# Nanobody swaps against mimivirus acetyltransferase L280

A helical lysine, with a long greasy stem and a charged tip, stands out at this site on the uncharacterized acetyltransferase L280 of Acanthamoeba polyphaga mimivirus. Every structure here, like every gain, loss or tie, is a computed estimate rather than a measurement.

Target sequence: MTNITVLEQLMQSFLSEYTFSNRDYFQIKSEPPKFDPDIILSKTFQNKYGICMDLNYAFSHVLKKHGFNCYLVKAFEKKSDGQFYDIYHLTIIVIINGCKYLADVGFGKYFSKPVILKNGVTVDKIRVEVPNMKNNENIYNILSHNKFIVQIKDSPLLSISDINDNYQNFFKAGPYDLPLCRKPYDRIYDQKVGDYIIPQKVEK

Starting nanobody: QLQLVESGGGLVQAGGSMRLSCAASGSISKYTMGWHRQAPGKQRELVAAIAFGRPSYDDSVKGRFTISRDNTKNTVYLQMNSLKVEDTAVYYCARSRFLELEYDYWGQGTQVTVSS

Numbering runs sequentially along each chain and follows no antibody scheme. The lysine is target Lys65, and the binder reaches it and its surroundings mainly through the CDR2 and CDR3 loops. Each mutant is made from, and compared with, the working design: the best binder so far.

## Leu99Phe

Q: Binder Leu99, in CDR3, rests against target Ser13 and Phe14. What happens with phenylalanine here?

A: Predicted binding is greatly reduced. No reliable binding arrangement emerges, perhaps because the rigid ring cannot fit where leucine meets the helix.

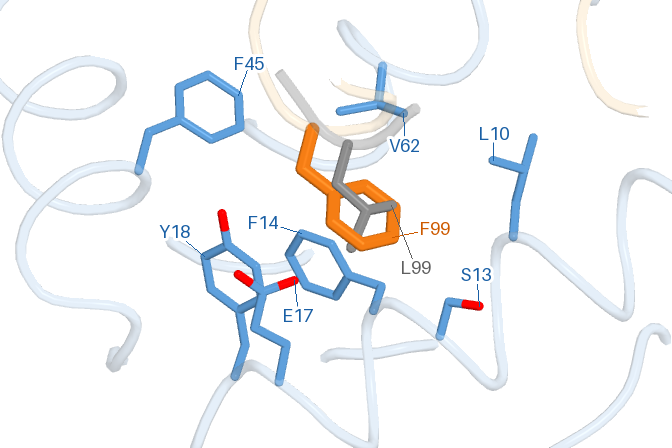
Leu99Phe near target Ser13, Phe14 and Glu17, with the old side chain gray, the new one orange and target residues blue. Each close-up shows one of several predicted models, with close polar atoms joined by dashes; the text counts only contacts that most of the models share.

## Leu101Tyr

Q: Binder Leu101, also in CDR3, nestles among target Phe45, His61, Val62 and Lys65. How does tyrosine fare?

A: It underperforms badly in silico, and the binder's placement becomes uncertain. This largely nonpolar pocket probably cannot accommodate a long ring ending in a hydroxyl.

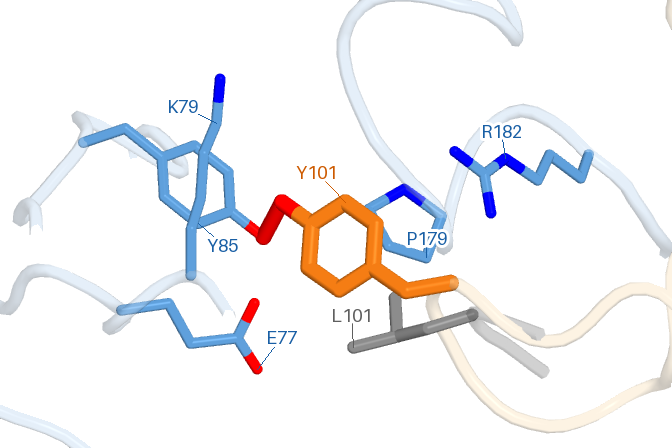
Leu101Tyr with target Glu77, Tyr85 and Arg182, the old binder overlaid on the new pose.

## Phe98His

Q: In CDR3, binder Phe98 lies against target His66 and hydrogen-bonds to it through its own backbone. What does histidine change?

A: Predicted binding is essentially unchanged, and the swap is not kept. Both contacts survive, suggesting that a smaller, more polar ring can do the same job. Elsewhere, binder Arg54 leaves target Phe68, and binder Arg97 loses its salt bridge to target Glu17.

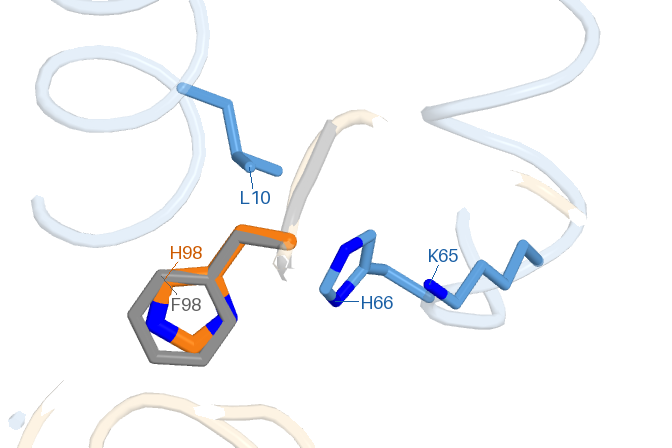
Phe98His beside target Leu10, Lys65 and His66.

## Arg54Tyr

Q: Binder Arg54, in CDR2, touches target Asn3 and Phe68 and hydrogen-bonds to Asn3 and the His66 backbone. How does tyrosine compare?

A: It probably underperforms in silico. The ring lies against target Asn3, Thr5 and Val6 but makes neither hydrogen bond, and binder Phe52 loses touch with target Met1 and Val6. The new packing may not repay those losses.

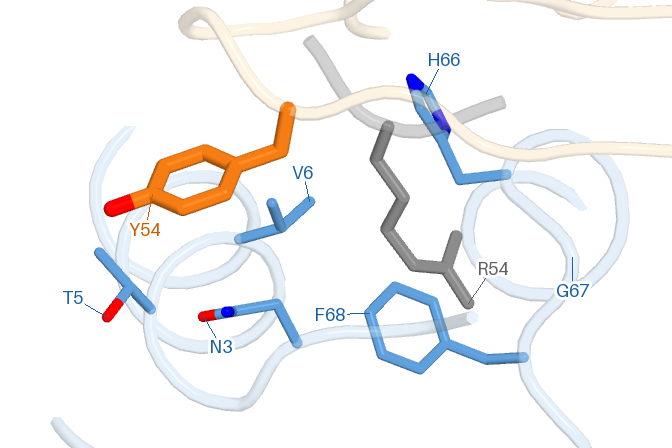
Arg54Tyr with target Asn3, Thr5, Val6 and His66.

## Leu99Thr

Q: What if binder Leu99, against target Ser13 and Phe14, becomes the smaller threonine?

A: Predicted binding is sharply reduced, with no dependable pose. Threonine is short, polar and branched near the backbone. Taken with the phenylalanine result, this suggests that the spot needs leucine's shape as well as its greasiness.

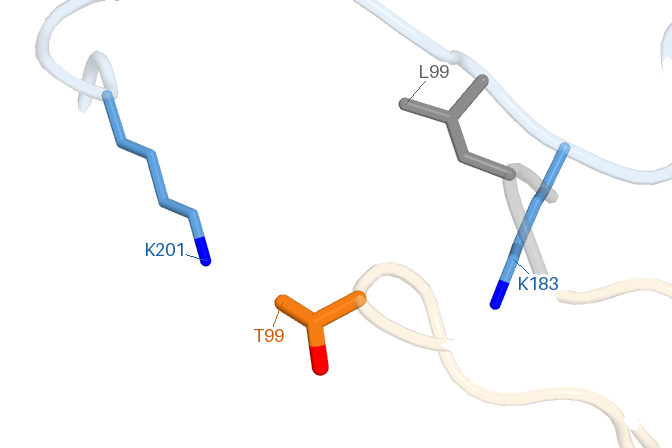
Leu99Thr with target Lys183 and Lys201, the old binder overlaid on the new pose.

## Ser56Asn

Q: Binder Ser56, in CDR2, only grazes target Lys65 and Gly67. What does asparagine do?

A: Predicted binding is improved, and Asn56 joins the working design. It sits against target His66 and Gly67 and hydrogen-bonds to the His66 backbone, which the longer amide probably reaches more easily than serine can. The gain comes despite loss of the salt bridge between binder Arg97 and target Glu17.

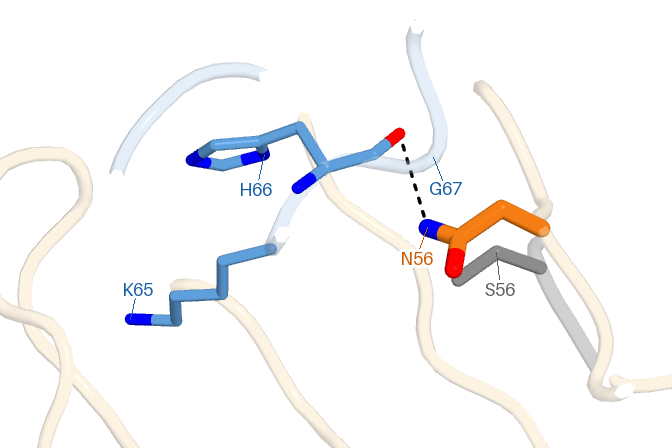
Ser56Asn beside target Lys65, His66 and Gly67.

## Gly53Glu, Phe98Ile and Glu102Asp

Q: Binder Gly53 in CDR2 has no lasting target contact. In CDR3, the Phe98 backbone bonds to target His66, and Glu102 skims target Lys65. What comes of swapping in glutamate, isoleucine and aspartate, respectively?

A: The mutant outperforms in silico, and all three swaps are carried forward. Their contacts stay much the same, while binder Arg54 loses its packing against target Asn3 and binder Asn56 its hydrogen bond. The contacts do not explain the gain, and no single swap can take the credit.

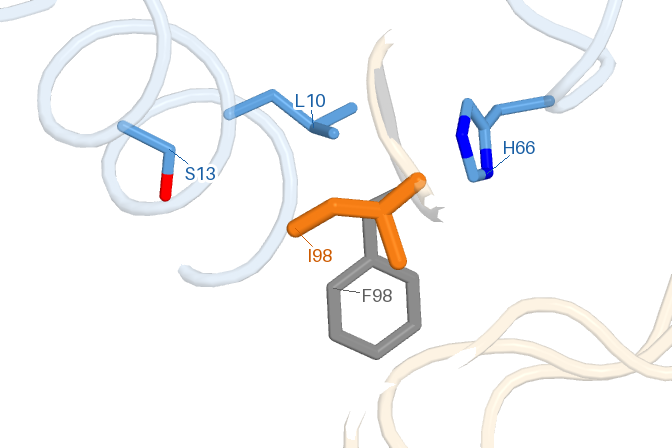
Phe98Ile near target Leu10, Ser13 and His66.

## Arg54Ile, Asn56Leu and Leu101Glu

Q: Binder Arg54 bonds to target Asn3 and His66, binder Asn56 touches target Gly67, and binder Leu101 fills the pocket by target Phe45. How do isoleucine, leucine and glutamate fare in their places?

A: Predicted binding is greatly reduced, and the binder cannot be placed with confidence. Removing hydrogen-bonding groups from CDR2 and putting a charge in a greasy pocket could both be costly, but their effects cannot be separated.

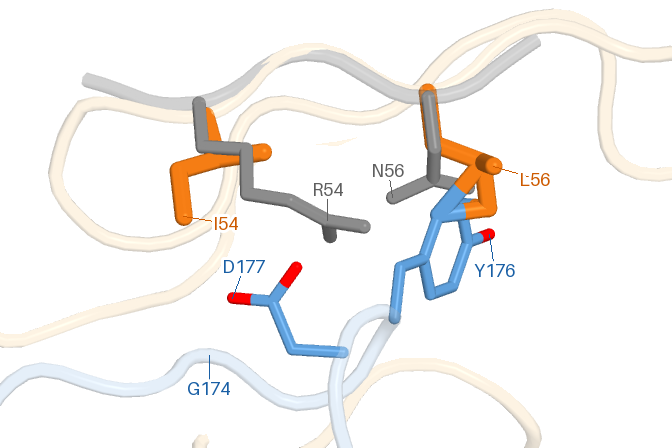
Arg54Ile and Asn56Leu with target Gly174, Tyr176 and Asp177, the old binder overlaid on the new pose.

## Ile98Asn

Q: Binder Ile98 holds target His66 through a backbone hydrogen bond. What follows a swap to asparagine?

A: The mutant underperforms by a wide margin in silico and has no trustworthy pose. Histidine is tolerated here, so polarity alone is an unlikely cause. A bulkier side chain may be needed to cover target His66 or support the loop's shape.

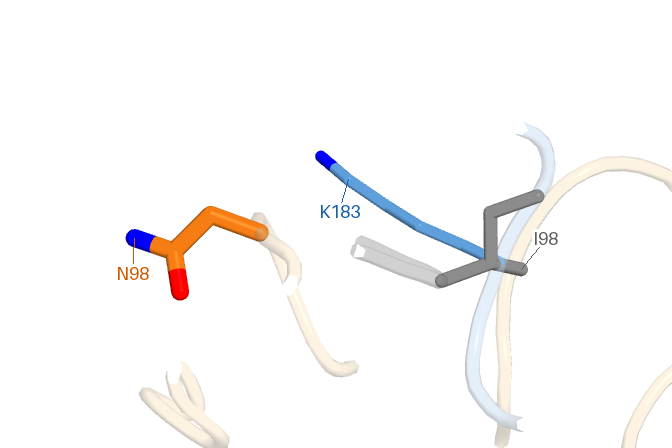
Ile98Asn with target Lys183, the old binder overlaid on the new pose.

## Arg54Trp

Q: Besides bonding to target Asn3 and His66, binder Arg54 now leans on target Val6 and Phe68. What does tryptophan bring?

A: Predicted binding is reduced. Tryptophan keeps the bond to the target His66 backbone and touches Asn3 and Val6, but gives up the Asn3 hydrogen bond and the Phe68 contact. With just one donor, its ring probably cannot bridge two partners as arginine does.

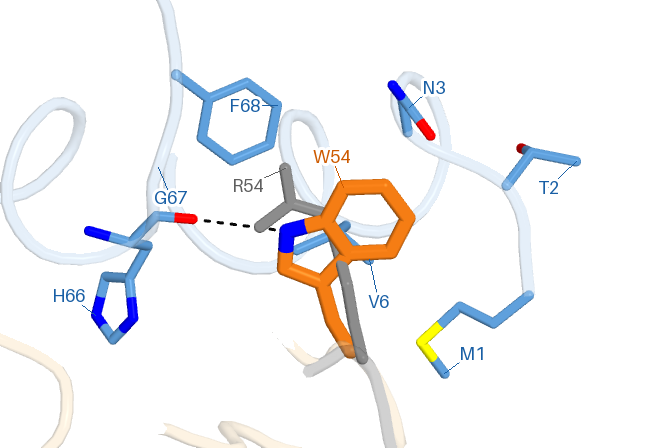
Arg54Trp among target Asn3, Val6, His66 and Phe68.

## Arg54Ser

Q: And if binder Arg54, spanning target Asn3 and His66, becomes serine?

A: In silico, it underperforms heavily. Serine touches only target Val6, and binder Leu101 loses contact with target Val62. Serine seems too short for either hydrogen bond, and it offers less packing surface than the aromatic replacements.

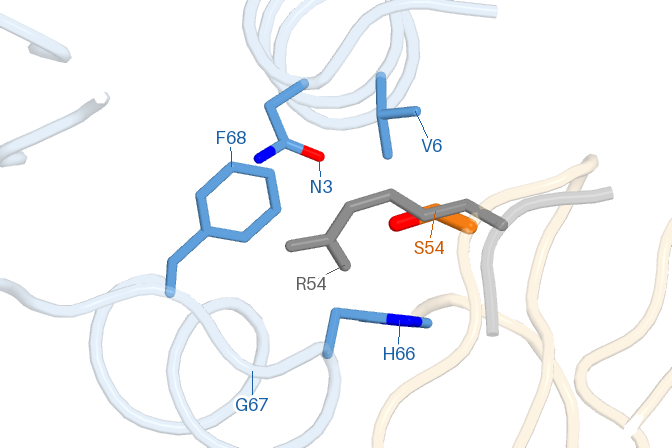
Arg54Ser with target Asn3, Val6 and His66.

## Ala51Asn

Q: Binder Ala51, in CDR2, makes only glancing contact with target His66. What is the effect of asparagine?

A: Predicted binding is severely reduced, and no convincing pose remains. There may be no room for more than a small side chain, so that the amide crowds target His66 or distorts CDR2.

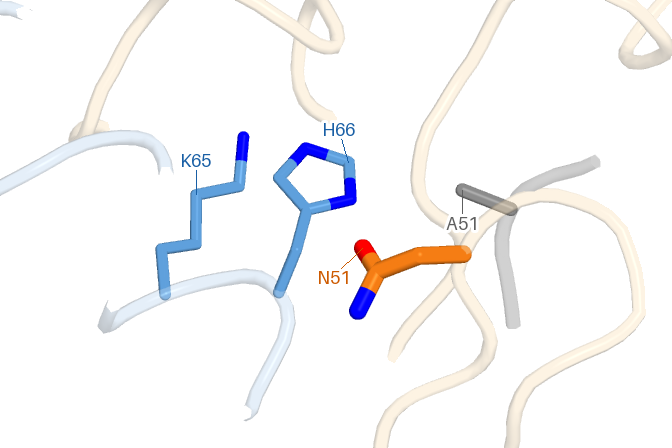
Ala51Asn beside target Lys65 and His66.

## Glu100Asp

Q: Binder Glu100, in CDR3, forms a salt bridge with target Lys48, and its backbone bonds to target Lys65. How does the shorter aspartate compare?

A: Predicted binding is slightly improved, so Asp100 enters the working design. The backbone bond stays but the salt bridge goes, leaving the gain unexplained by contacts. A shorter acid might steady the loop while preserving its charge.

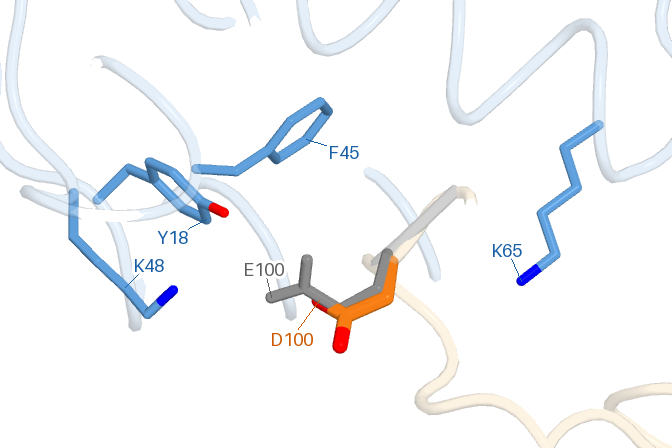
Glu100Asp near target Tyr18, Phe45, Lys48 and Lys65.

## Phe52Leu, Ile98Pro and Asp102Glu

Q: Binder Phe52, in CDR2, covers target Met1, Val6, Gln9 and Leu10. Binder Ile98 touches and bonds to target His66, and binder Asp102 brushes target Lys65. What happens with leucine, proline and glutamate, respectively?

A: This combination underperforms in silico. Leu52 reaches only target Val6 and Gln9, Pro98 keeps the backbone bond without the packing, and Glu102 has no steady partner. Less nonpolar coverage is a plausible cause, though no one swap can be blamed.

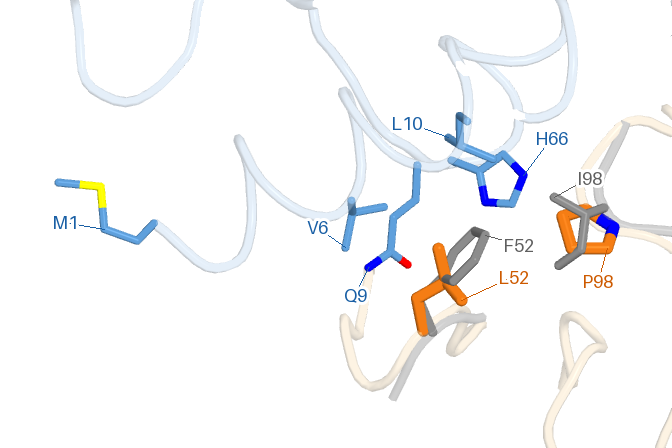
Phe52Leu and Ile98Pro with target Met1, Val6, Gln9, Leu10 and His66.

## Leu101Thr

Q: Binder Leu101 still contacts target Phe45, His61, Val62 and Lys65. What does threonine do there?

A: Predicted binding is reduced. Threonine keeps the first three contacts and loses the one with target Lys65. It probably fills the pocket less fully and brings a hydroxyl into nonpolar surroundings.

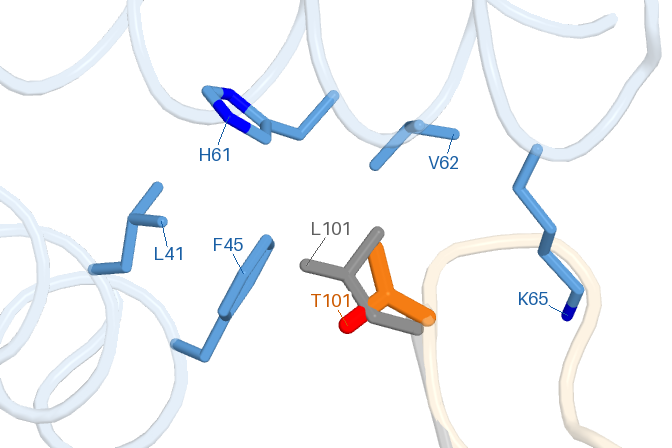
Leu101Thr among target Leu41, Phe45, His61, Val62 and Lys65.

## Asp100Val

Q: Binder Asp100 bonds to target Lys65 through its backbone. How does valine fare?

A: It underperforms greatly in silico. Yet the backbone bond persists and valine adds contact with target Phe45, although binder Phe52 leaves target Met1. These changes hardly explain so large a drop. Since both acids do much better, negative charge near target Lys48 and Lys65 may matter even without a salt bridge.

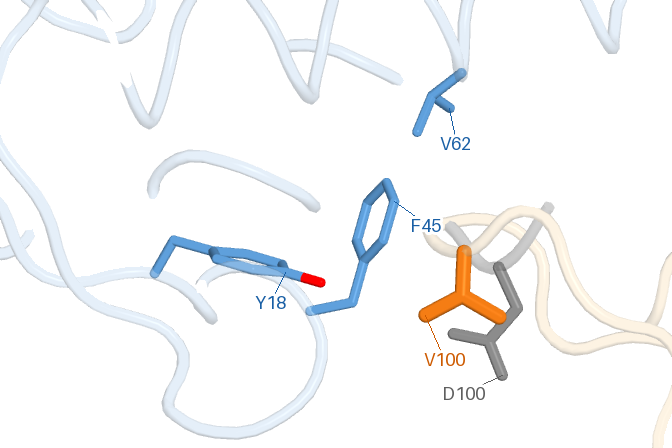
Asp100Val near target Tyr18, Phe45 and Val62.

## Phe52Leu, Ser96Ala and Ile98Pro

Q: Binder Phe52 covers the target patch around Val6 and Leu10. In CDR3, Ser96 hydrogen-bonds to target Lys65 and Ile98 meets target His66. What results from leucine, alanine and proline, respectively?

A: Together they reduce predicted binding. Leu52 touches only target Val6 and Leu10, Ala96 lacks the hydroxyl that held target Lys65, and Pro98 retains only its backbone bond. Phe52Leu and Ile98Pro recur from an earlier underperforming mutant, which casts suspicion on the pair without isolating either.

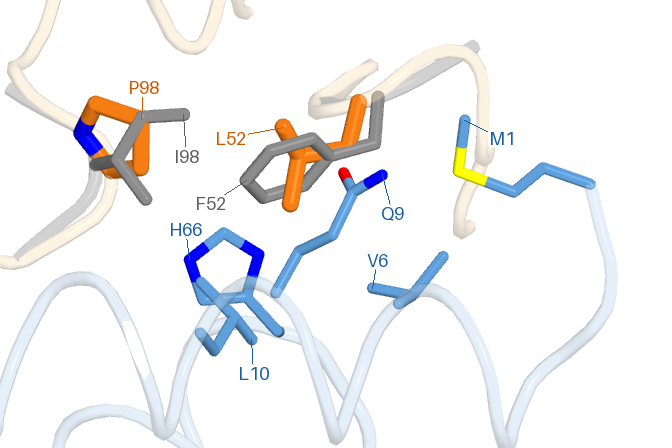
Phe52Leu and Ile98Pro beside target Val6, Leu10 and His66.

## Leu101Ile

Q: What if binder Leu101, amid target Phe45, His61, Val62 and Lys65, becomes its isomer isoleucine?

A: Predicted binding is about unchanged, and leucine stays. Isoleucine touches the same three residues as threonine and likewise misses target Lys65. That contact therefore seems less important than filling the pocket with a nonpolar side chain of suitable size.

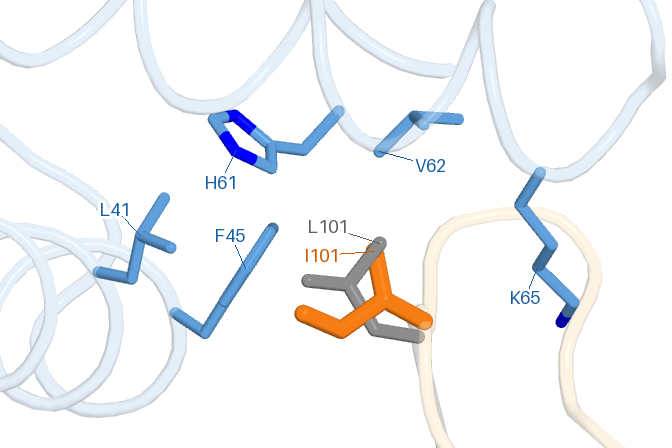
Leu101Ile among target Leu41, Phe45, His61, Val62 and Lys65.

## The resulting design

The best design overall carries Gly53Glu, Ser56Asn, Phe98Ile, Glu100Asp and Glu102Asp. It far outperforms the start in silico, and its interface is predicted with confidence.

Final sequence: QLQLVESGGGLVQAGGSMRLSCAASGSISKYTMGWHRQAPGKQRELVAAIAFERPNYDDSVKGRFTISRDNTKNTVYLQMNSLKVEDTAVYYCARSRILDLDYDYWGQGTQVTVSS

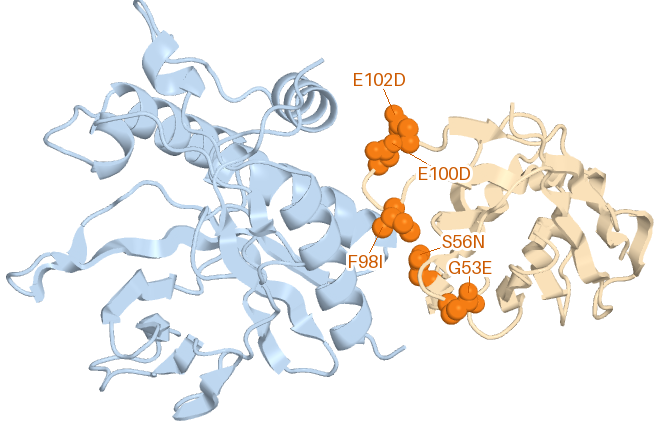
The whole final complex, with the target pale blue, the binder pale orange and side chains that differ from the start as orange spheres.

## What this target wants

The predictions favor a CDR3 with two medium-sized aliphatic anchors: leucine at 99 against target Ser13, Phe14 and Glu17, and leucine or isoleucine at 101 against target Phe45, His61 and Val62. Around them, binder Ser96 and the backbones of 98 and 100 hydrogen-bond to target Lys65 and His66. Position 98 accepts isoleucine, phenylalanine or histidine, while 100 prefers an acid, with aspartate slightly ahead.

In CDR2, they favor arginine at 54, bridging target Asn3 and the His66 backbone, and asparagine at 56, reaching that same backbone. Phenylalanine at 52 gives broader coverage of the target's N-terminal patch than leucine, though it is never swapped alone.

The predictions argue against aromatic rings or threonine at binder positions 99 and 101, asparagine at 51 or 98, valine at 100, and giving up the arginine at 54.